Researcher: The target is an ester cyclase from Sphingomonas sp.

Target sequence: MTSQTFRTAITLGLVLVLGGSAFAHADSRSDVAARNRATFALAVTIWESGDVARLADVIGDHYVGHTAAGDRDLAGLRARIAAFRAGLLEPRLTIIDQLSDGDRLATRLRAEGRDAATGAPVIMVGLNISRFEQGRVVEEWPVWERVPAAR

Starting minibinder sequence: MEELIYAILDILYNERNNPPFDLKLVKKKIKVLIKTYDPGLKPEFKELLKAKDPDEFFEVLEKIVKDNNIDSDEIQEMVEYLKKQYKKRK

Folding the sequences together gives this model.
Amino acid sequence: MTSQTFRTAITLGLVLVLGGSAFAHADSRSDVAARNRATFALAVTIWESGDVARLADVIGDHYVGHTAAGDRDLAGLRARIAAFRAGLLEPRLTIIDQLSDGDRLATRLRAEGRDAATGAPVIMVGLNISRFEQGRVVEEWPVWERVPAAR
Amino acid sequence: MEELIYAILDILYNERNNPPFDLKLVKKKIKVLIKTYDPGLKPEFKELLKAKDPDEFFEVLEKIVKDNNIDSDEIQEMVEYLKKQYKKRK
């Protein structure tokens, strides 16, 4: 058994295994992650616009949001968006960082705008884990915090 | 109706730790919200917005919940929680 034959066979086998398995796996996982990221970005635009009629494009029928104030179904999500829009003028949401693993996204968010009652600047930071089925959010765990004013 | 009540509770929840509490400022946000769902402002929401202090506000809110047959343990628990939070702000 020669070193060249062993290296050649292992290299070819590894390339075929990685190429076939990695190609199929990467395409499938890449397509799922890309679809889910696109869905999440659309959800962000709905939060910014308040156009809750479009939630059907991004949210599954059996949606649950596990919020600090309790669990929310789709109607509760519409309510959260309406409250957000009523409380914040000129809202802008930015995805700061995002990680994907299978059918889940972990997203770090920033929301900016002006307090609707006072006009003062508002910054909020958020973390959200979202779970997807068929390119739609079916479950999520949001946490948001208002950032104190600079000292 | 139930969706609107959740949205009102969300505003109250979000504002519970924004010192100093000012019911007038919180009601500004609630009015914007209610007009999104009910531009004509039904009498019960006009009464809610006229409330002068937190005790009156939550009395009217509880009446709205009861009169609309909203039988949600989560809503009732949140209303009771928020009543306590806003009473501590005397």

Modeller: Every structure and binding outcome here comes from computation, and none has been measured.

Researcher: The binder's Glu15, in helix 1, sits near a like charge, the target's Asp115. Does p.Glu15Lys gain or lose affinity compared with the starting design, our incumbent?

Modeller: It is predicted to lose a great deal, and no reliable bound arrangement emerges. Reversing the charge might seem to relieve repulsion, but the target's Arg146 is also nearby and could disfavor lysine. The incumbent stays.

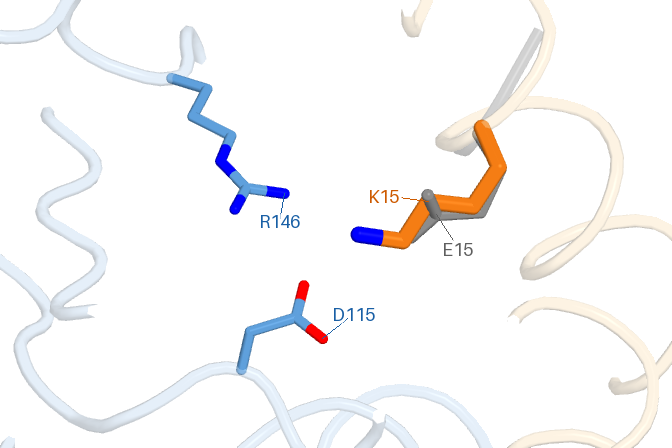
The p.Glu15Lys mutant is overlaid on the earlier pose near Asp115 and Arg146, with the old side chain gray, the new one orange and target residues blue. Here and below, any dashes link polar atoms that lie close in one sampled model; the text goes by what most predictions agree on, which may be fewer bonds.

Researcher: In binder helix 2, Lys29 rests against the target's Gly87 and Ala117 and forms a salt bridge with Asp115, though it lies near the positive Arg146. What happens to binding with p.Lys29Tyr?

Modeller: Predicted binding falls sharply, with no dependable docking. Tyrosine cannot form that salt bridge, which probably matters more than the repulsion from Arg146.

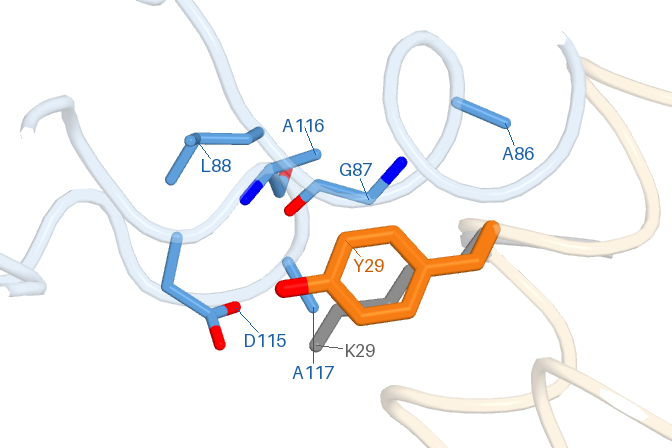
The p.Lys29Tyr mutant is overlaid on the earlier pose beside target Gly87, Asp115 and Ala117.

Researcher: Next door, the binder's Lys28 leans on the target's Ala117. True or false: p.Lys28Met would outperform the incumbent.

Modeller: False, it is expected to underperform badly, and its placement becomes uncertain. Methionine offers similar reach without the charge, so a long nonpolar chain alone seems insufficient here.

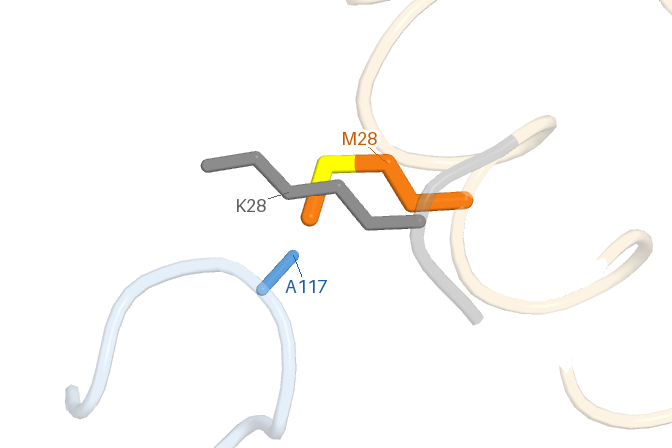
A close-up shows p.Lys28Met with target Ala117.

Researcher: I'm curious whether p.Lys28Ala, shortening that same side chain against Ala117, leaves the target bound more firmly.

Modeller: No, less firmly in the prediction, though the drop is smaller than with methionine. Alanine only grazes Ala117, while the binder's Tyr13 picks up contact with the target's Ala68. Both replacements remove the positive charge, which may contribute, but the contacts don't explain why alanine fares better.

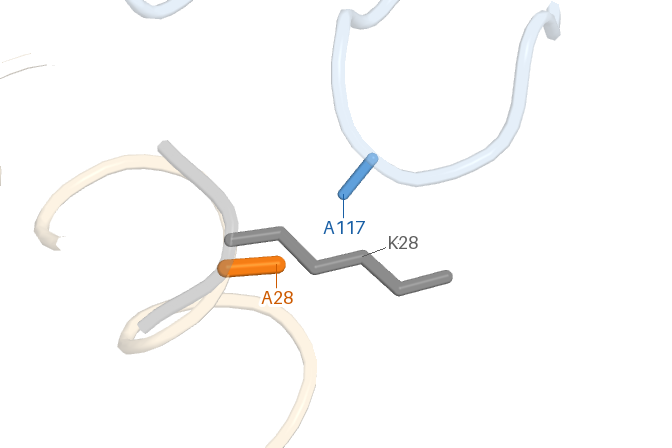
A close-up shows p.Lys28Ala with target Ala117.

Researcher: Tyr13, in binder helix 1, lies against Ala69 in a target loop. Is p.Tyr13Gly a weaker or stronger partner?

Modeller: Far weaker, the prediction suggests, with no convincing complex. Glycine removes the ring that covers Ala69, and its flexible backbone may also loosen the helix.

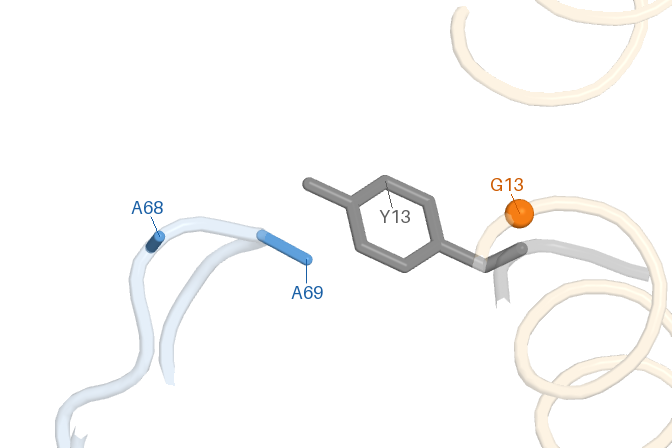
A close-up shows p.Tyr13Gly with target Ala68 and Ala69.

Researcher: Return to the binder's Lys29, the salt-bridge partner of the target's Asp115. Explain whether p.Lys29Asp gains or loses affinity.

Modeller: It loses heavily in computed affinity and finds no trustworthy position on the target. Aspartate would put a negative charge near Asp115 and have less reach toward Gly87 and Ala117. Together with tyrosine, this suggests the site wants a long, positive side chain.

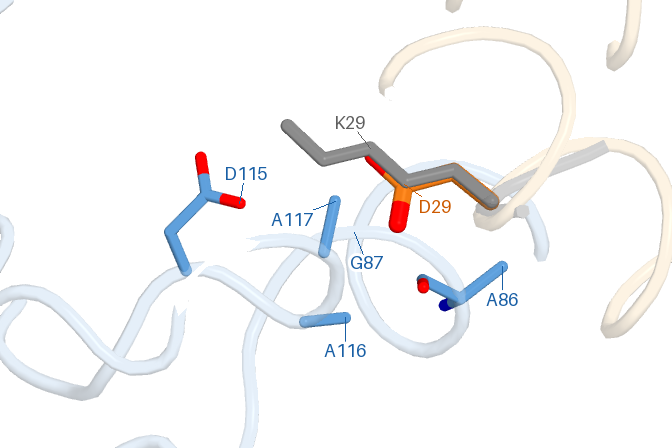
The p.Lys29Asp mutant is overlaid on the earlier pose beside target Gly87, Asp115 and Ala117.

Researcher: Asn18, in a binder loop, just brushes the target's Arg146. Suppose I introduce p.Asn18Lys. What happens to binding?

Modeller: Modelled binding drops steeply, and the docking is unresolved. A neutral amide can sit beside arginine, whereas lysine brings a like charge. That repulsion is a plausible cause, even though the original contact is light.

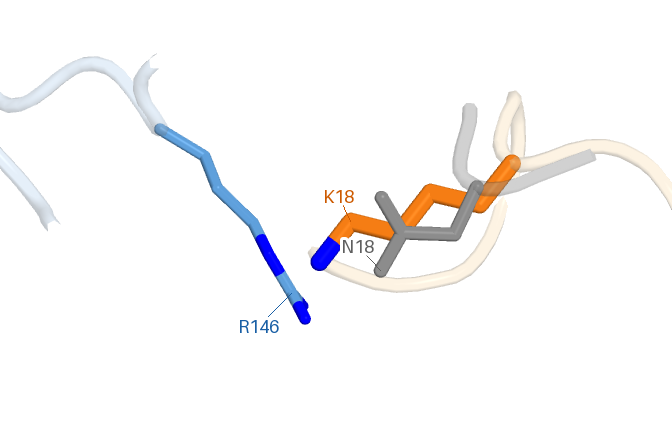
The p.Asn18Lys mutant is overlaid on the earlier pose near target Arg146.

Researcher: Back at the binder's Tyr13, whose ring meets the target's Ala69, true or false: p.Tyr13Met would beat the incumbent.

Modeller: False, it is predicted to fall far behind. Methionine still lies against Ala69, so merely touching that residue is not enough. A broad, rigid ring may cover this loop better than a flexible chain.

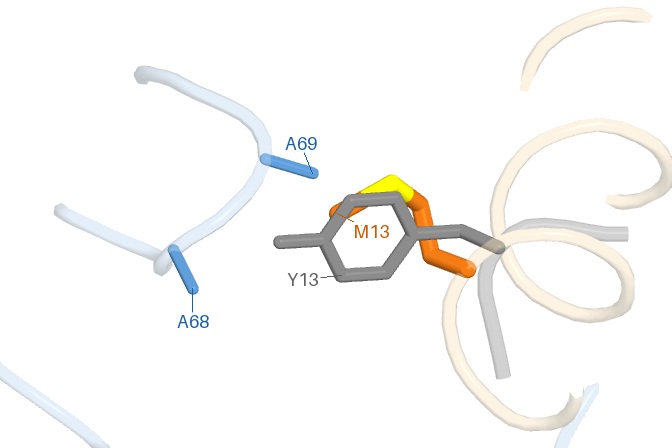
A close-up shows p.Tyr13Met with target Ala68 and Ala69.

Researcher: Met78, in binder helix 5, also touches the target's Ala69. Does p.Met78Ile hold the target more firmly?

Modeller: No, much less firmly by prediction, and no well-defined binding mode remains. Isoleucine is also hydrophobic, but it is shorter and branches next to the backbone, so it may fail to reach Ala69 or fit awkwardly in the helix.

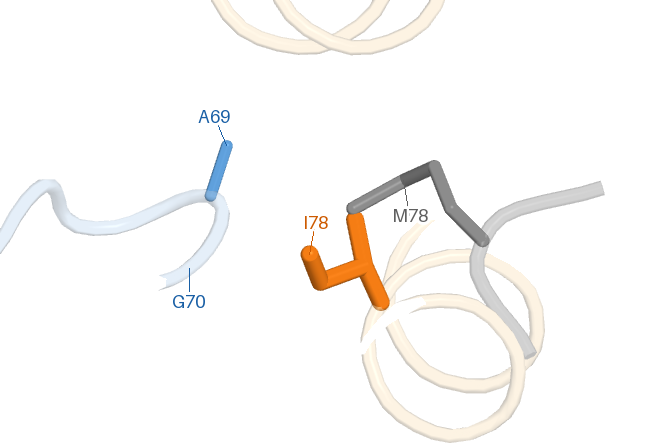
A close-up shows p.Met78Ile with target Ala69 and Gly70.

Researcher: Thr36, in binder helix 2, makes no lasting contact with the target. Is p.Thr36Ser a weaker or stronger partner?

Modeller: Stronger, it appears from the prediction, and this mutant becomes the incumbent. Serine makes no lasting contact either, so the interface doesn't explain the gain. Dropping a methyl group might help the helix settle, but that is conjecture.

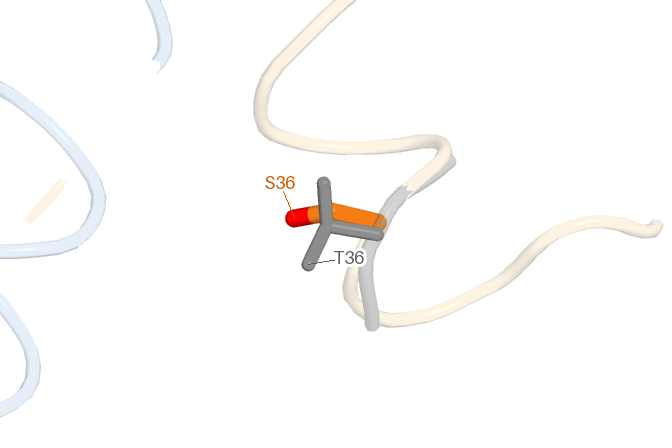
A close-up shows p.Thr36Ser, with no target residue near enough to draw.

Researcher: The binder's Leu33, also in helix 2, nestles against Ala82 and Ala86 on a target helix. Does adding p.Leu33Phe gain or lose affinity?

Modeller: It loses a lot of predicted affinity. Phenylalanine touches Ala82 and Ala83 instead, and the interface rearranges. The binder's Tyr6 gains a backbone hydrogen bond to the target's Arg72, while binder Asp10 and Arg16 form salt bridges with target Arg80 and Glu145, respectively. However, binder Glu3 loses its packing and salt bridge with target Arg78, and binder Tyr13 leaves target Ala69. The bulkier ring probably shifts the binder, and the new polar contacts don't compensate. The incumbent keeps leucine.

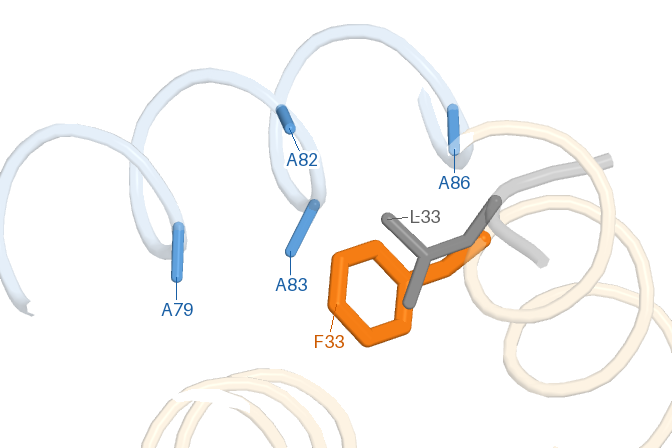
A close-up shows p.Leu33Phe with target Ala79, Ala82, Ala83 and Ala86.

Researcher: Beside it, the binder's Val32 sits against the target's Ala86. What does p.Val32Arg do to binding?

Modeller: Predicted binding increases, so the incumbent now carries this edit along with p.Thr36Ser. Arginine hydrogen-bonds to the backbone of the target's Arg85 and Ala86 and rests against Ala116. Those residues lie at the end of a target helix, where exposed carbonyl oxygens typically welcome a positive hydrogen-bond donor. That likely explains the gain, since valine's side chain can neither donate such bonds nor reach as far.

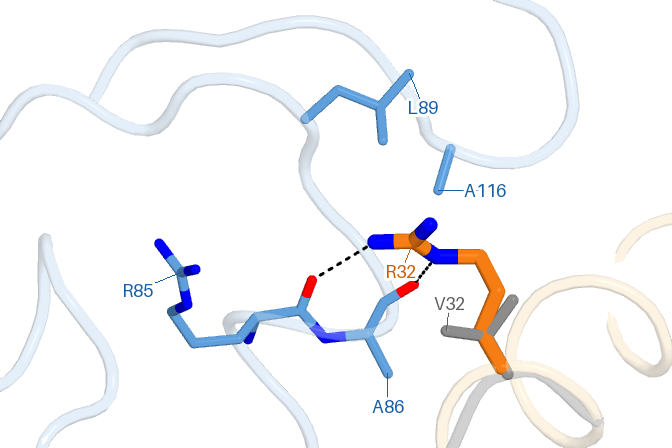
A close-up shows p.Val32Arg with target Arg85, Ala86, Leu89 and Ala116.

Researcher: Val79, in binder helix 5, has no persistent target contact. True or false: p.Val79Ile would outperform the incumbent.

Modeller: False, it is expected to underperform. Isoleucine has no persistent contact either, so the cause is unclear. The extra carbon might disturb packing within the binder. Valine stays.

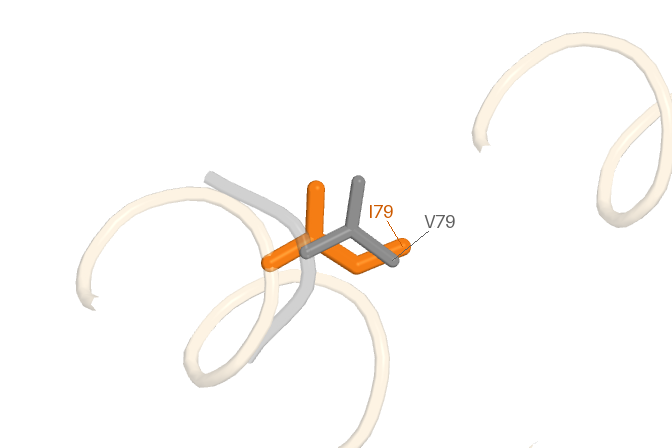
A close-up shows p.Val79Ile, with no target residue within drawing range.

Researcher: In the incumbent, Tyr13 covers both Ala68 and Ala69 of the target. I wonder whether p.Tyr13Trp tightens the hold.

Modeller: No, the modelled hold is about as firm. Tryptophan covers the same alanines, while the binder's Met78 loses touch with Ala69. Given the glycine and methionine results, an aromatic ring seems to be what counts, with no benefit from enlarging it. Tyrosine is retained.

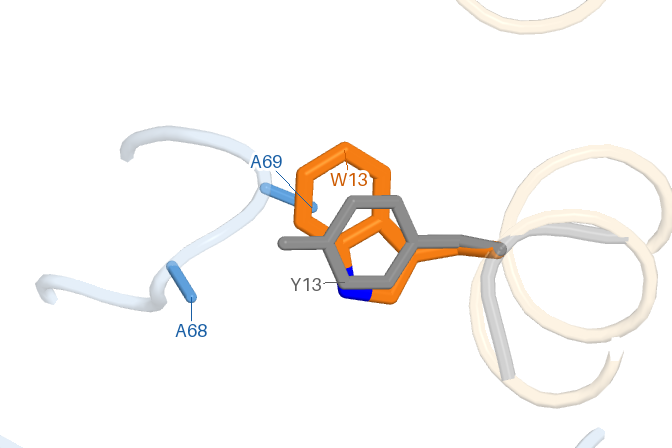
A close-up shows p.Tyr13Trp with target Ala68 and Ala69.

Researcher: Ile70 lies in a binder loop without steady target contact. Is p.Ile70Val a weaker or stronger partner?

Modeller: Apparently neither, as predicted binding is about level. Valine also stays off the target, and this small trim is probably easy for the loop to absorb. The incumbent is unchanged.

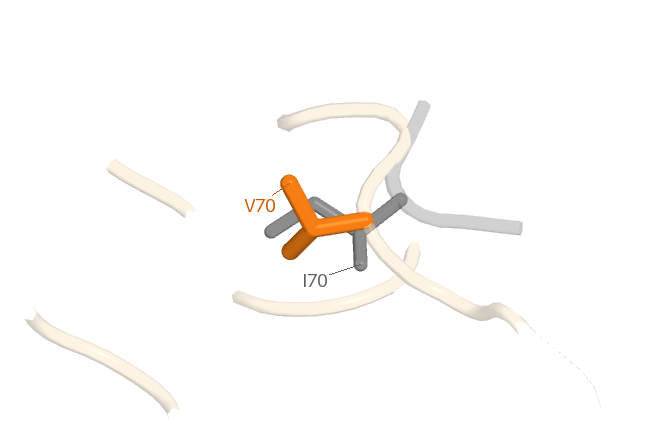
A close-up shows p.Ile70Val, with no target residue close enough to appear.

Researcher: The binder's Glu15 still sits near the target's Asp115. With Arg32 and Ser36 in place, does p.Glu15Lys gain or lose affinity?

Modeller: It again loses a great deal of predicted affinity, with no credible docked position. The same result on both backgrounds cautions against judging a charge by a single neighbor. Glutamate may suit the wider surroundings, including the target's Arg146 and the binder's own lysines, and it stays.

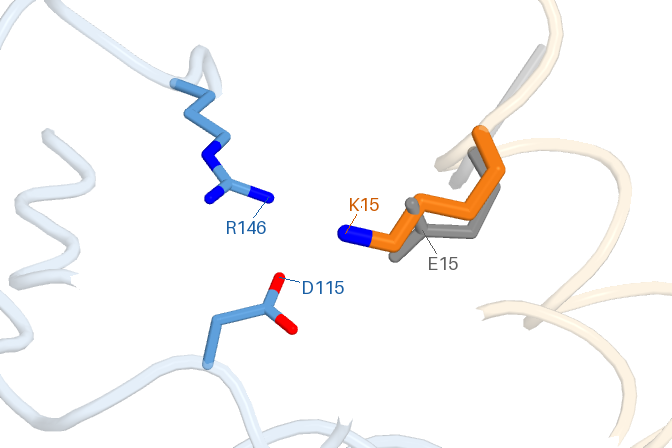
The p.Glu15Lys mutant is overlaid on the incumbent's pose near target Asp115 and Arg146.

Researcher: The binder's Met78 lies against the target's Ala69. If I introduce p.Met78Tyr, what happens to binding?

Modeller: Computed binding stays roughly put, and tyrosine keeps the contact with Ala69. Unlike isoleucine, both methionine and tyrosine are long and unbranched next to the backbone, which may be what this position needs, although the isoleucine result comes from an earlier background. Methionine is kept.

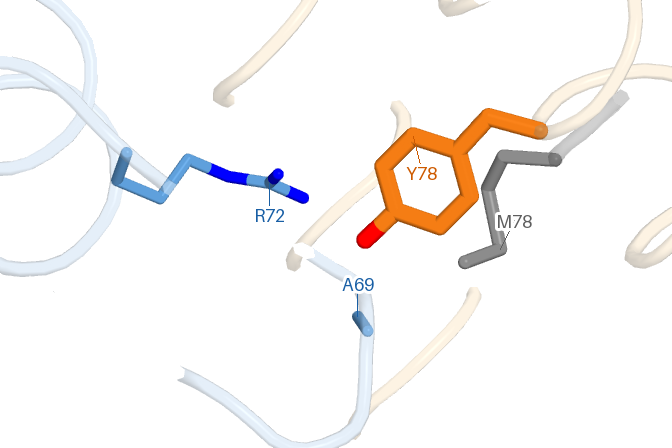
A close-up shows p.Met78Tyr with target Ala69 and Arg72.

Researcher: Which design is best overall?

Modeller: It is p.Val32Arg/p.Thr36Ser, which is predicted to bind better than the starting design, with a confidently modelled interface.

Its sequence: MEELIYAILDILYNERNNPPFDLKLVKKKIKRLIKSYDPGLKPEFKELLKAKDPDEFFEVLEKIVKDNNIDSDEIQEMVEYLKKQYKKRK

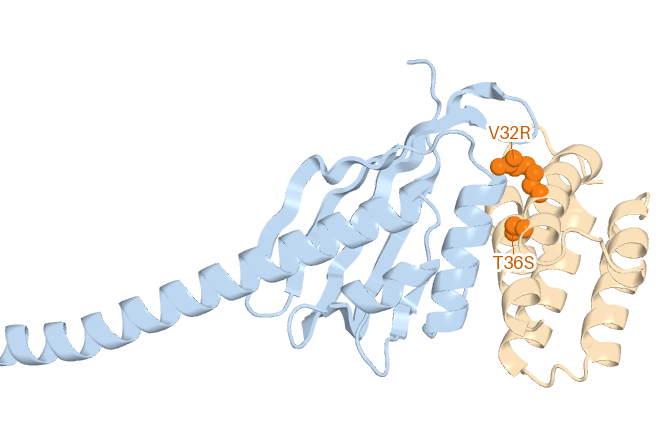
The whole final complex shows the target in pale blue, the binder in pale orange and the side chains from p.Val32Arg/p.Thr36Ser as orange spheres.

Researcher: What does this target want from a binder?

Modeller: The predictions favor close-fitting nonpolar cover for its alanine-rich surface, bordered by well-placed charges. On the binder, that means an aromatic ring at position 13 over the target's Ala68 and Ala69, methionine or tyrosine at 78, and leucine at 33 against Ala82 and Ala86. Binder Ala7, Ile11, Leu25 and Tyr37 add packing, while Glu3 pairs with target Arg78, and Asp10 and Glu74 with target Arg72, though no mutant tests these individually.

Along binder helix 2, the predictions favor lysine at 28 against the target's Ala117, lysine at 29 for the salt bridge to Asp115, and arginine at 32 to reach the backbone of Arg85 and Ala86. Serine at 36 helps for reasons the contacts leave open. They disfavor lysine at binder positions 15 and 18 near the target's Arg146, replacing Lys28 or Lys29, glycine or methionine at 13, phenylalanine at 33, and isoleucine at 78 or 79.